Client: What surface does my minibinder cover on its target, an archaeal DUF5615 domain-containing protein?

Target: MRLLLDEMYSGLKEHFEALGWTVFTVHELGLRGAKDKEIVECAKEMDLILVTQDQKQAEIAELLGVKCVFISNALIAKIADAKIREKYPEAREKGE

Starting binder: FRKQIDNFIRVMRKRIQNLSEGKRKEMQDNLAIYSPLLYGAESEEESIAIQVLFLMEFPKAQS

A model of the two together, with the target as the first chain:
Amino acid sequence: MRLLLDEMYSGLKEHFEALGWTVFTVHELGLRGAKDKEIVECAKEMDLILVTQDQKQAEIAELLGVKCVFISNALIAKIADAKIREKYPEAREKGE
Amino acid sequence: FRKQIDNFIRVMRKRIQNLSEGKRKEMQDNLAIYSPLLYGAESEEESIAIQVLFLMEFPKAQS
């Protein structure tokens, strides 16, 4: 797997590399402050999967045919809800 | 991409064992929550998103 991590997720680089992935960050590629399109174009040229929380970047990636992992607020909330229910059995029991 | 999910879970279990006992149990429970979400992902992109969110919860190594 070949990833381009948005600056927000750059701290995860070593975690993914331990899983056997090839990982680049926006900073390493000299793309700090670059426009969304430039970042997406770089991911396309290097055949990287772009990891982002920015909906505009994700839309540009779709438009340009670039693989993109868009981390939506809905997904975040879904996972947070599941975690809360697991950690607090009383909440799990009430939520069914 | 199912093999990639299997590998992620396997590696995370190993790394969880290196945590303090209290954090280990917490992250084992957390992985059990994420595991069905990972296998239920409709795309590789969704599975990676779920992995990112799990890793954001992982305690930073102090070593």

Consultant: A largely hydrophobic one, including target L12, F16, L19, I71, L75 and I79, with H15 and K83 offering polar contacts. The binder's third helix does most of the covering, helped by the other two. All structures and outcomes here are computed predictions, not measurements.

Client: How would D29P, E44L and E57D change engagement? Binder D29, in helix 2, has no steady contact; in helix 3, E44 touches target M1 and E57 forms a salt bridge with K83.

Consultant: Predicted engagement is about unchanged, so the start remains the running best. P29 meets target E86, L44 still touches M1, and the shorter D57 preserves the bridge.

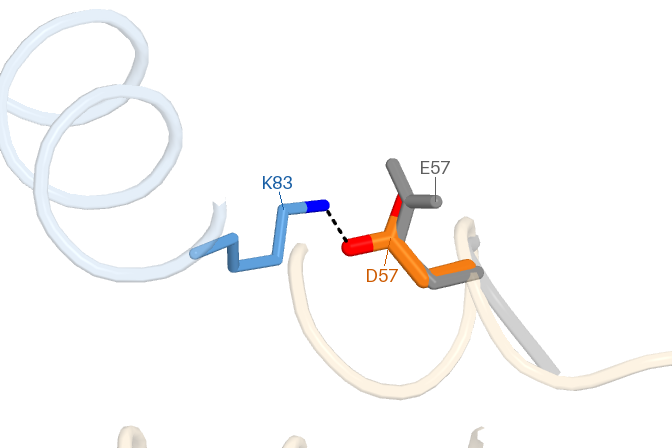
E57D beside target K83, with the old side chain gray, the new orange and target residues blue. Each close-up shows one of several predicted models, with close polar atoms joined by dashes; the text follows the consensus of the predictions, so the two can differ.

Client: Does R15L make a weaker binder? This helix 1 arginine hydrogen-bonds to target H15.

Consultant: Not weaker, just equivalent in the prediction, and not kept. Leucine makes no steady contact, suggesting that bond is dispensable.

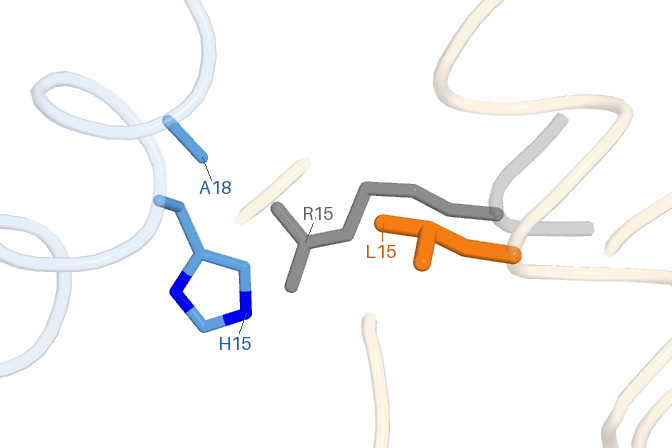
R15L near target H15 and A18.

Client: Would I33T, E44G and L55R mature affinity? I33, in helix 2, touches target A82, K83 and E86; E44 meets M1; L55, in helix 3, lies against L12, H15 and F16.

Consultant: No, predicted affinity erodes sharply, and the mutant cannot be placed reliably. Burying a charge, trimming a hydrophobic contact or loosening a helix with glycine could each contribute.

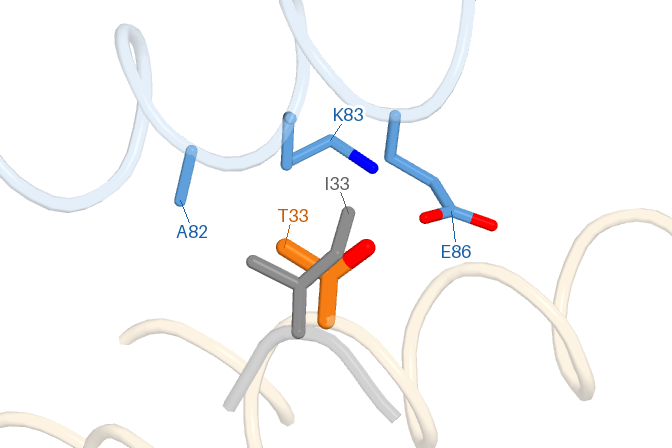
I33T with target A82, K83 and E86.

Client: What's the verdict on R15N with P59K? R15 bonds to target H15; P59, in helix 3, has no steady partner.

Consultant: Favourable: predicted binding improves, giving a new running best. N15 lets go, but K59 lies along target G11, L12 and H15, and binder Q62 gains a hydrogen bond to H15. Replacing proline plausibly helps both helix and packing, though that substitution isn't isolated.

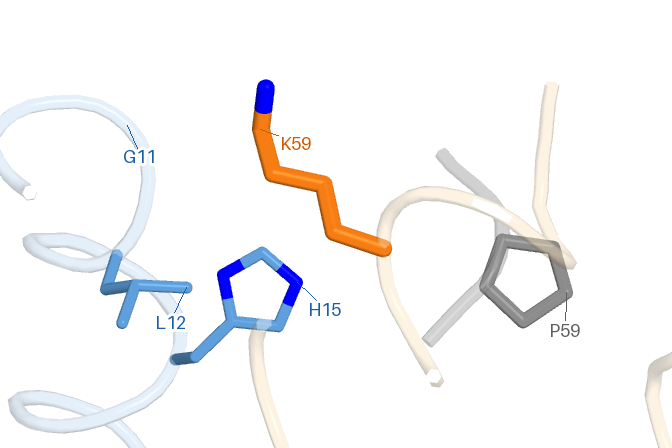
P59K by target G11, L12 and H15, with the old binder laid onto the new pose.

Client: How would F58L and Q62L change engagement? Near the binder's C-terminus, F58 rests against target H15 and Q62 bonds to it.

Consultant: Modelled engagement stays level, and neither is kept. Both leucines only graze H15, while binder V52 regains contact with target L12, perhaps compensating.

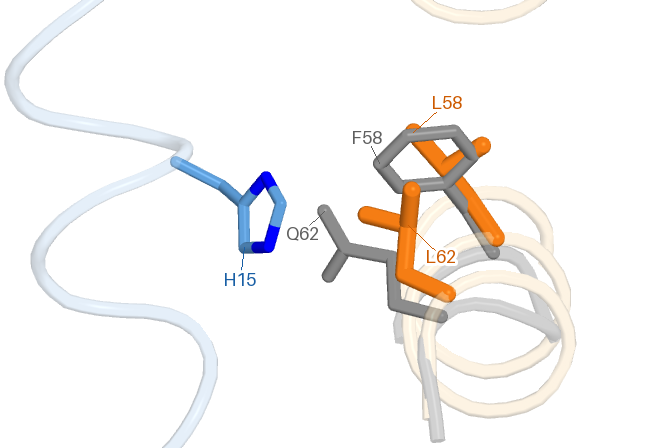
F58L and Q62L around target H15.

Client: Do A49S and E57K, in helix 3, weaken the binder? A49 brushes target V69, F70, I71 and L75; E57 pairs with K83.

Consultant: Yes, it's predicted to be much weaker. S49 keeps those light contacts, K57 sits near the likewise positive K83, and binder Q62 loses its bond. Repulsion is a likely cost, as is a hydroxyl in greasy surroundings.

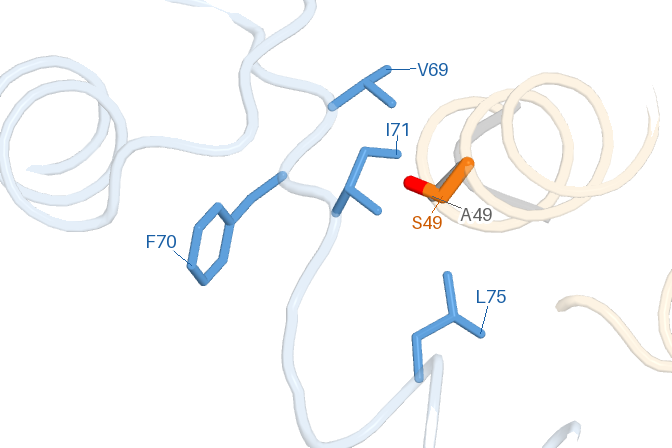
A49S among target V69, F70, I71 and L75.

Client: Would N15M, K25R and Q62E be affinity-maturing? N15 and helix 2's K25 lack steady contacts; Q62 bonds to target H15.

Consultant: Yes, computed affinity matures, and this becomes the running best. M15 skims target H15 and A18, R25 stays free, and E62 keeps the hydrogen bond. A carboxylate may suit histidine better, but the credit can't be divided.

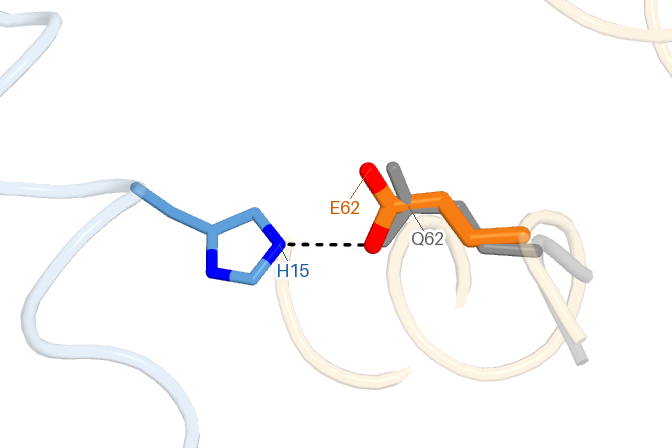
Q62E beside target H15.

Client: Your verdict on Q4N with K59P? Q4, in helix 1, grazes target W21; K59 covers G11, L12 and H15.

Consultant: Unfavourable, with far weaker predicted binding. N4 brushes target M1, proline loses the lysine's contacts, and E62's bond disappears. Lacking a backbone amide hydrogen, proline may distort the helix end.

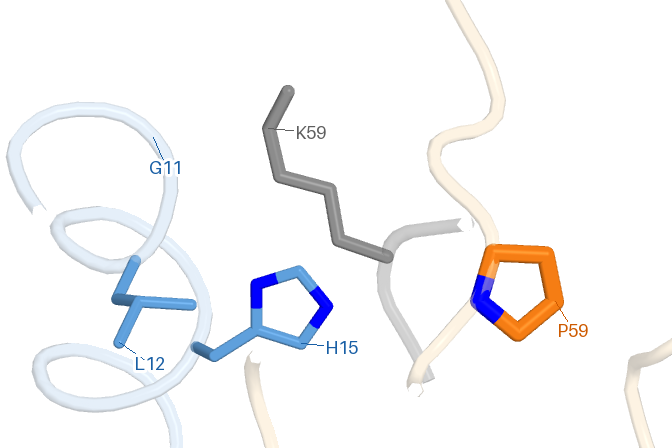
K59P with target G11, L12 and H15.

Client: What would F8Y and I50V do to engagement? F8, in helix 1, contacts target L19; I50, in helix 3, contacts L75.

Consultant: They weaken modelled engagement. Both contacts survive, so the cause is unclear; a more polar ring or a smaller side chain may fit these leucines less well.

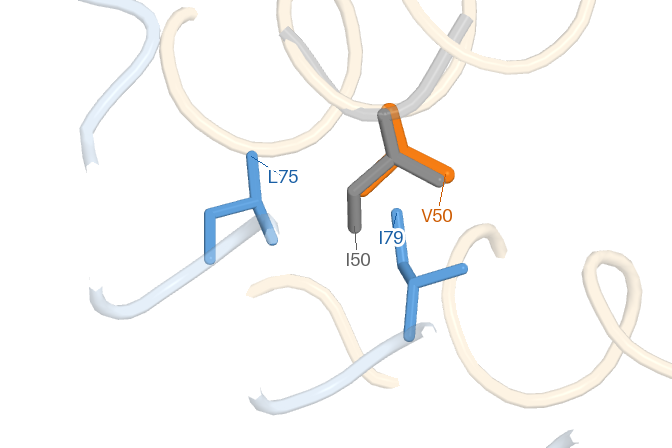
I50V near target L75 and I79.

Client: Might F58H with E62H make a weaker binder? Both existing residues engage target H15.

Consultant: Yes, far weaker, by prediction. H58 hardly reaches target H15, H62 has no steady contact, and K59 loses target L12. Since leucines at both positions are tolerated in an earlier background, histidine itself or losing the glutamate may be the problem.

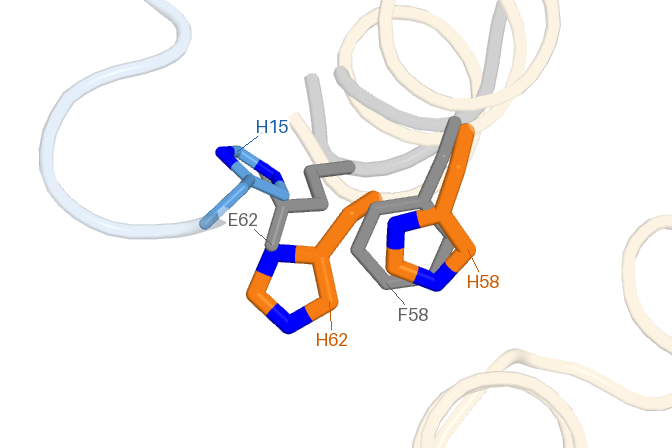
F58H and E62H around target H15.

Client: Do F8Y, M56I and K59H mature affinity? F8 meets target L19; M56, in helix 3, meets Y9 and L12; K59 spans G11, L12 and H15.

Consultant: No, expected affinity falls steeply. Y8 and I56 keep their partners, while H59 loses G11. Long, flexible side chains may fit best at 56 and 59, though F8Y could contribute too.

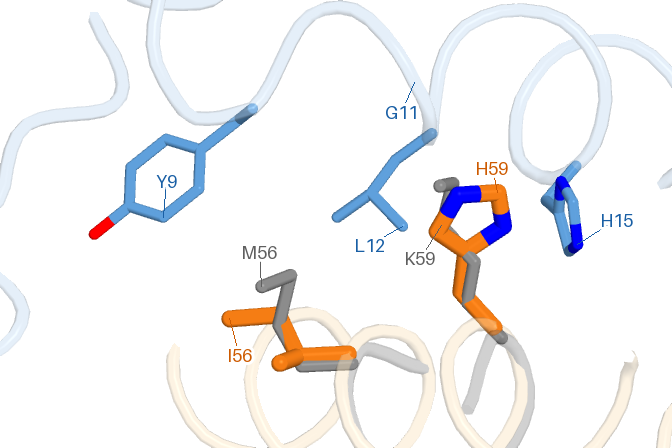
K59H and M56I with target Y9, G11, L12 and H15.

Client: And the verdict on E45Q? This helix 3 glutamate leans on target V69.

Consultant: Neutral. Predicted binding is about unchanged, so E45 stays. Glutamine makes the same contact, which apparently needs no charge.

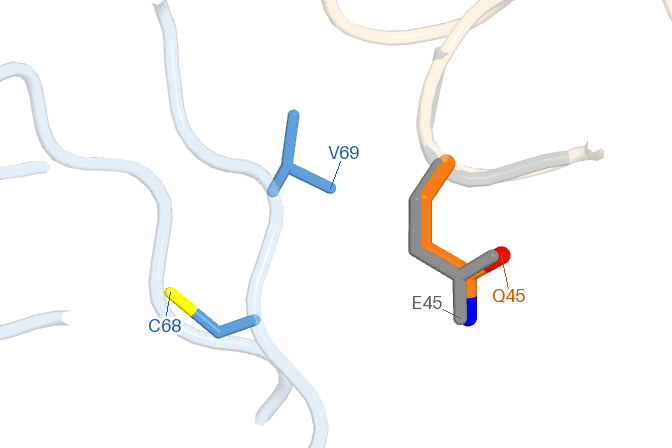
E45Q near target C68 and V69.

Client: How would R2K affect engagement? R2, in helix 1, has no steady target contact.

Consultant: It leaves computed engagement much the same, and isn't kept. Lysine preserves the charge and likewise finds no partner.

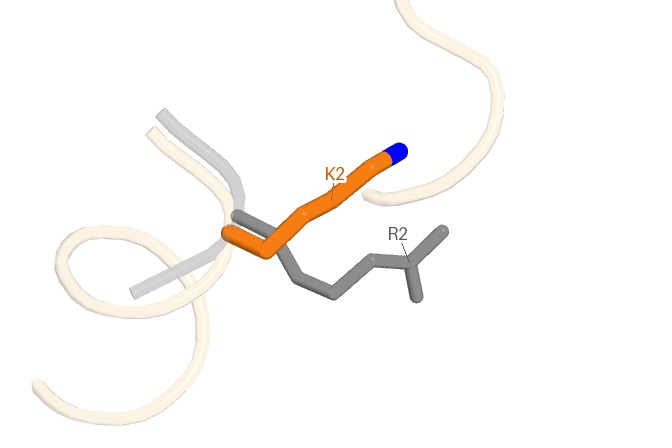
R2K, with no target residue close enough to draw.

Client: Is the binder weaker with F1P? F1 sits in the N-terminal loop without a steady contact.

Consultant: Not weaker; predicted to be much stronger, in fact, and now the running best. Proline has no steady partner either, so contacts don't explain the gain.

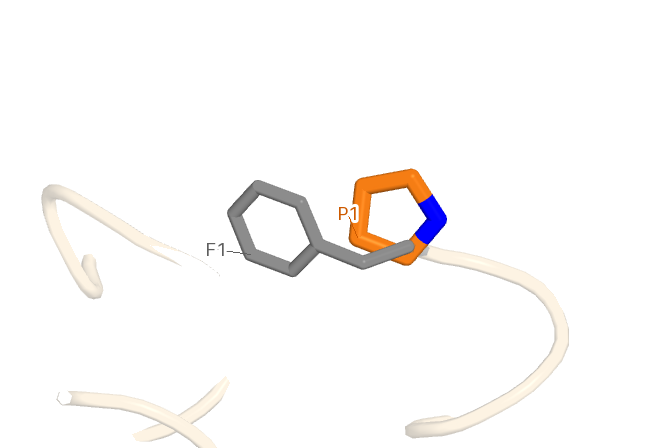
F1P, with no target residue near enough to show.

Client: Would E46Y count as affinity-maturing? In the running best, E46 of helix 3 forms a salt bridge with target K78.

Consultant: No, it greatly erodes predicted affinity. Tyrosine finds no lasting contact, the binder shifts, and its I33 and L37 lose packing. The bridge probably helps hold the binder in position.

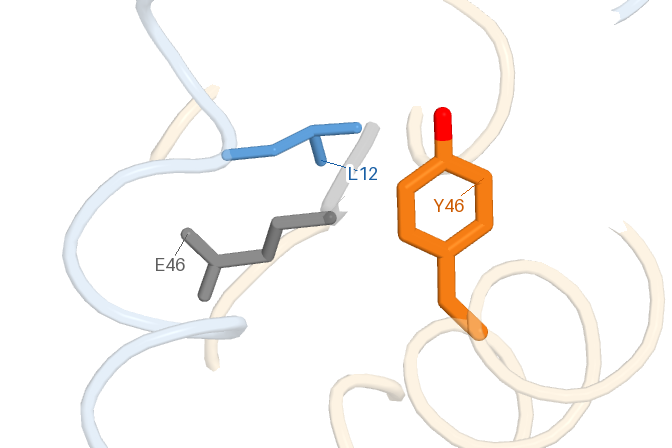
E46Y with target L12, the old binder laid onto the new pose.

Client: What's the verdict on N30E, Y34W and M56V? In helix 2, N30 grazes target K83 and Y34 touches I79; M56 meets Y9 and L12.

Consultant: Unfavourable, with weaker modelled binding. E30 bridges to target K83 and W34 touches I79 and K83, but E57's bridge goes and V56 misses L12. The mutant may merely trade bridges while sacrificing hydrophobic reach.

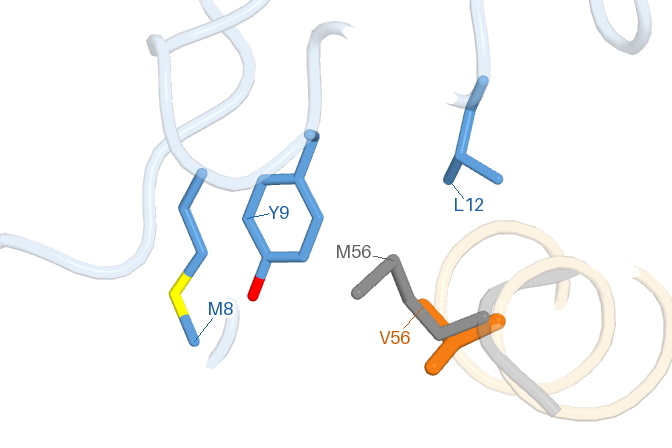
M56V with target M8, Y9 and L12.

Client: How would R25K, A49G and K59P change engagement? R25 has no steady partner; A49 brushes target V69, F70, I71 and L75; K59 covers G11, L12 and H15.

Consultant: They weaken predicted engagement greatly. K25 stays free, G49 loses target F70, and P59 loses the lysine's contacts. Proline is again a suspect, although glycine may also loosen helix 3.

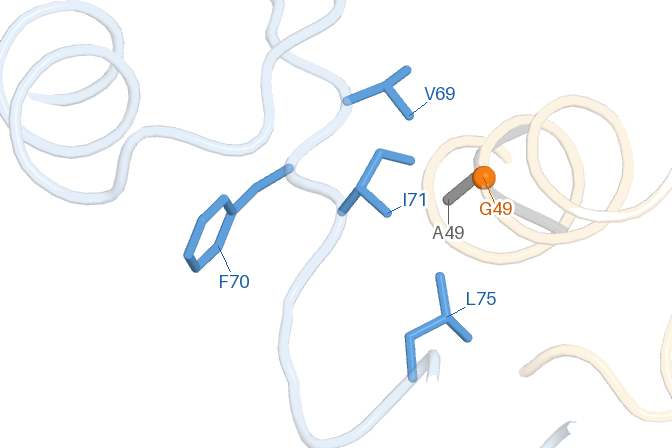
A49G among target V69, F70, I71 and L75.

Client: Could you tell me whether Y34R weakens the binder? Y34 rests on target I79.

Consultant: Yes, it's a weaker binder in the prediction. Arginine gives up that contact and brings positive charge near target K83, probably causing repulsion.

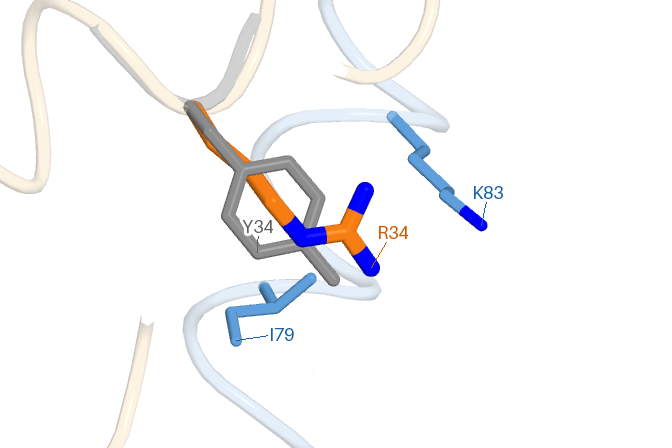
Y34R near target I79 and K83.

Client: Which design comes out best overall?

Consultant: The one carrying F1P, R15M, K25R, P59K and Q62E. Its interface is confidently modelled, and its predicted binding is far better than the start's.

Final binder: PRKQIDNFIRVMRKMIQNLSEGKRREMQDNLAIYSPLLYGAESEEESIAIQVLFLMEFKKAES

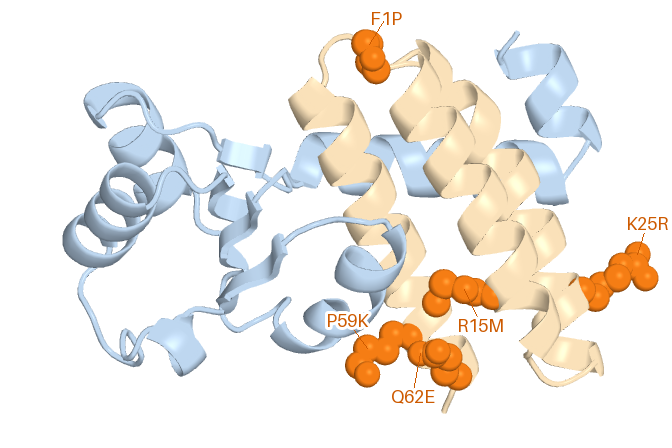
The final complex, target pale blue and binder pale orange, with side chains that differ from the start as orange spheres.

Client: So what does this target want from a binder?

Consultant: The predictions favour a hydrophobic face on helix 3: binder I48, I50, V52, L53, L55 and M56, covering the target from Y9, L12 and F16 to I71, L75 and I79. Binder F8 and V11 cover target L19, while I33, Y34 and L37 cover the stretch from I79 to E86. Several of these are never varied, so their importance is inferred from contacts.

Around that core, they favour acidic residues at binder 46 and 57, facing target K78 and K83, and a long lysine at 59 with glutamate at 62 beside target H15. Proline is favoured at binder position 1, for unclear reasons, while 2, 15 and 45 tolerate the changes tried.

They argue against positive charge near target K83 and against losing the bridge to K78. Less certainly, because those substitutions come in combinations, they disfavour proline at binder 59, charge at 55, shorter branched residues at 56, serine or glycine at 49, and histidines facing target H15.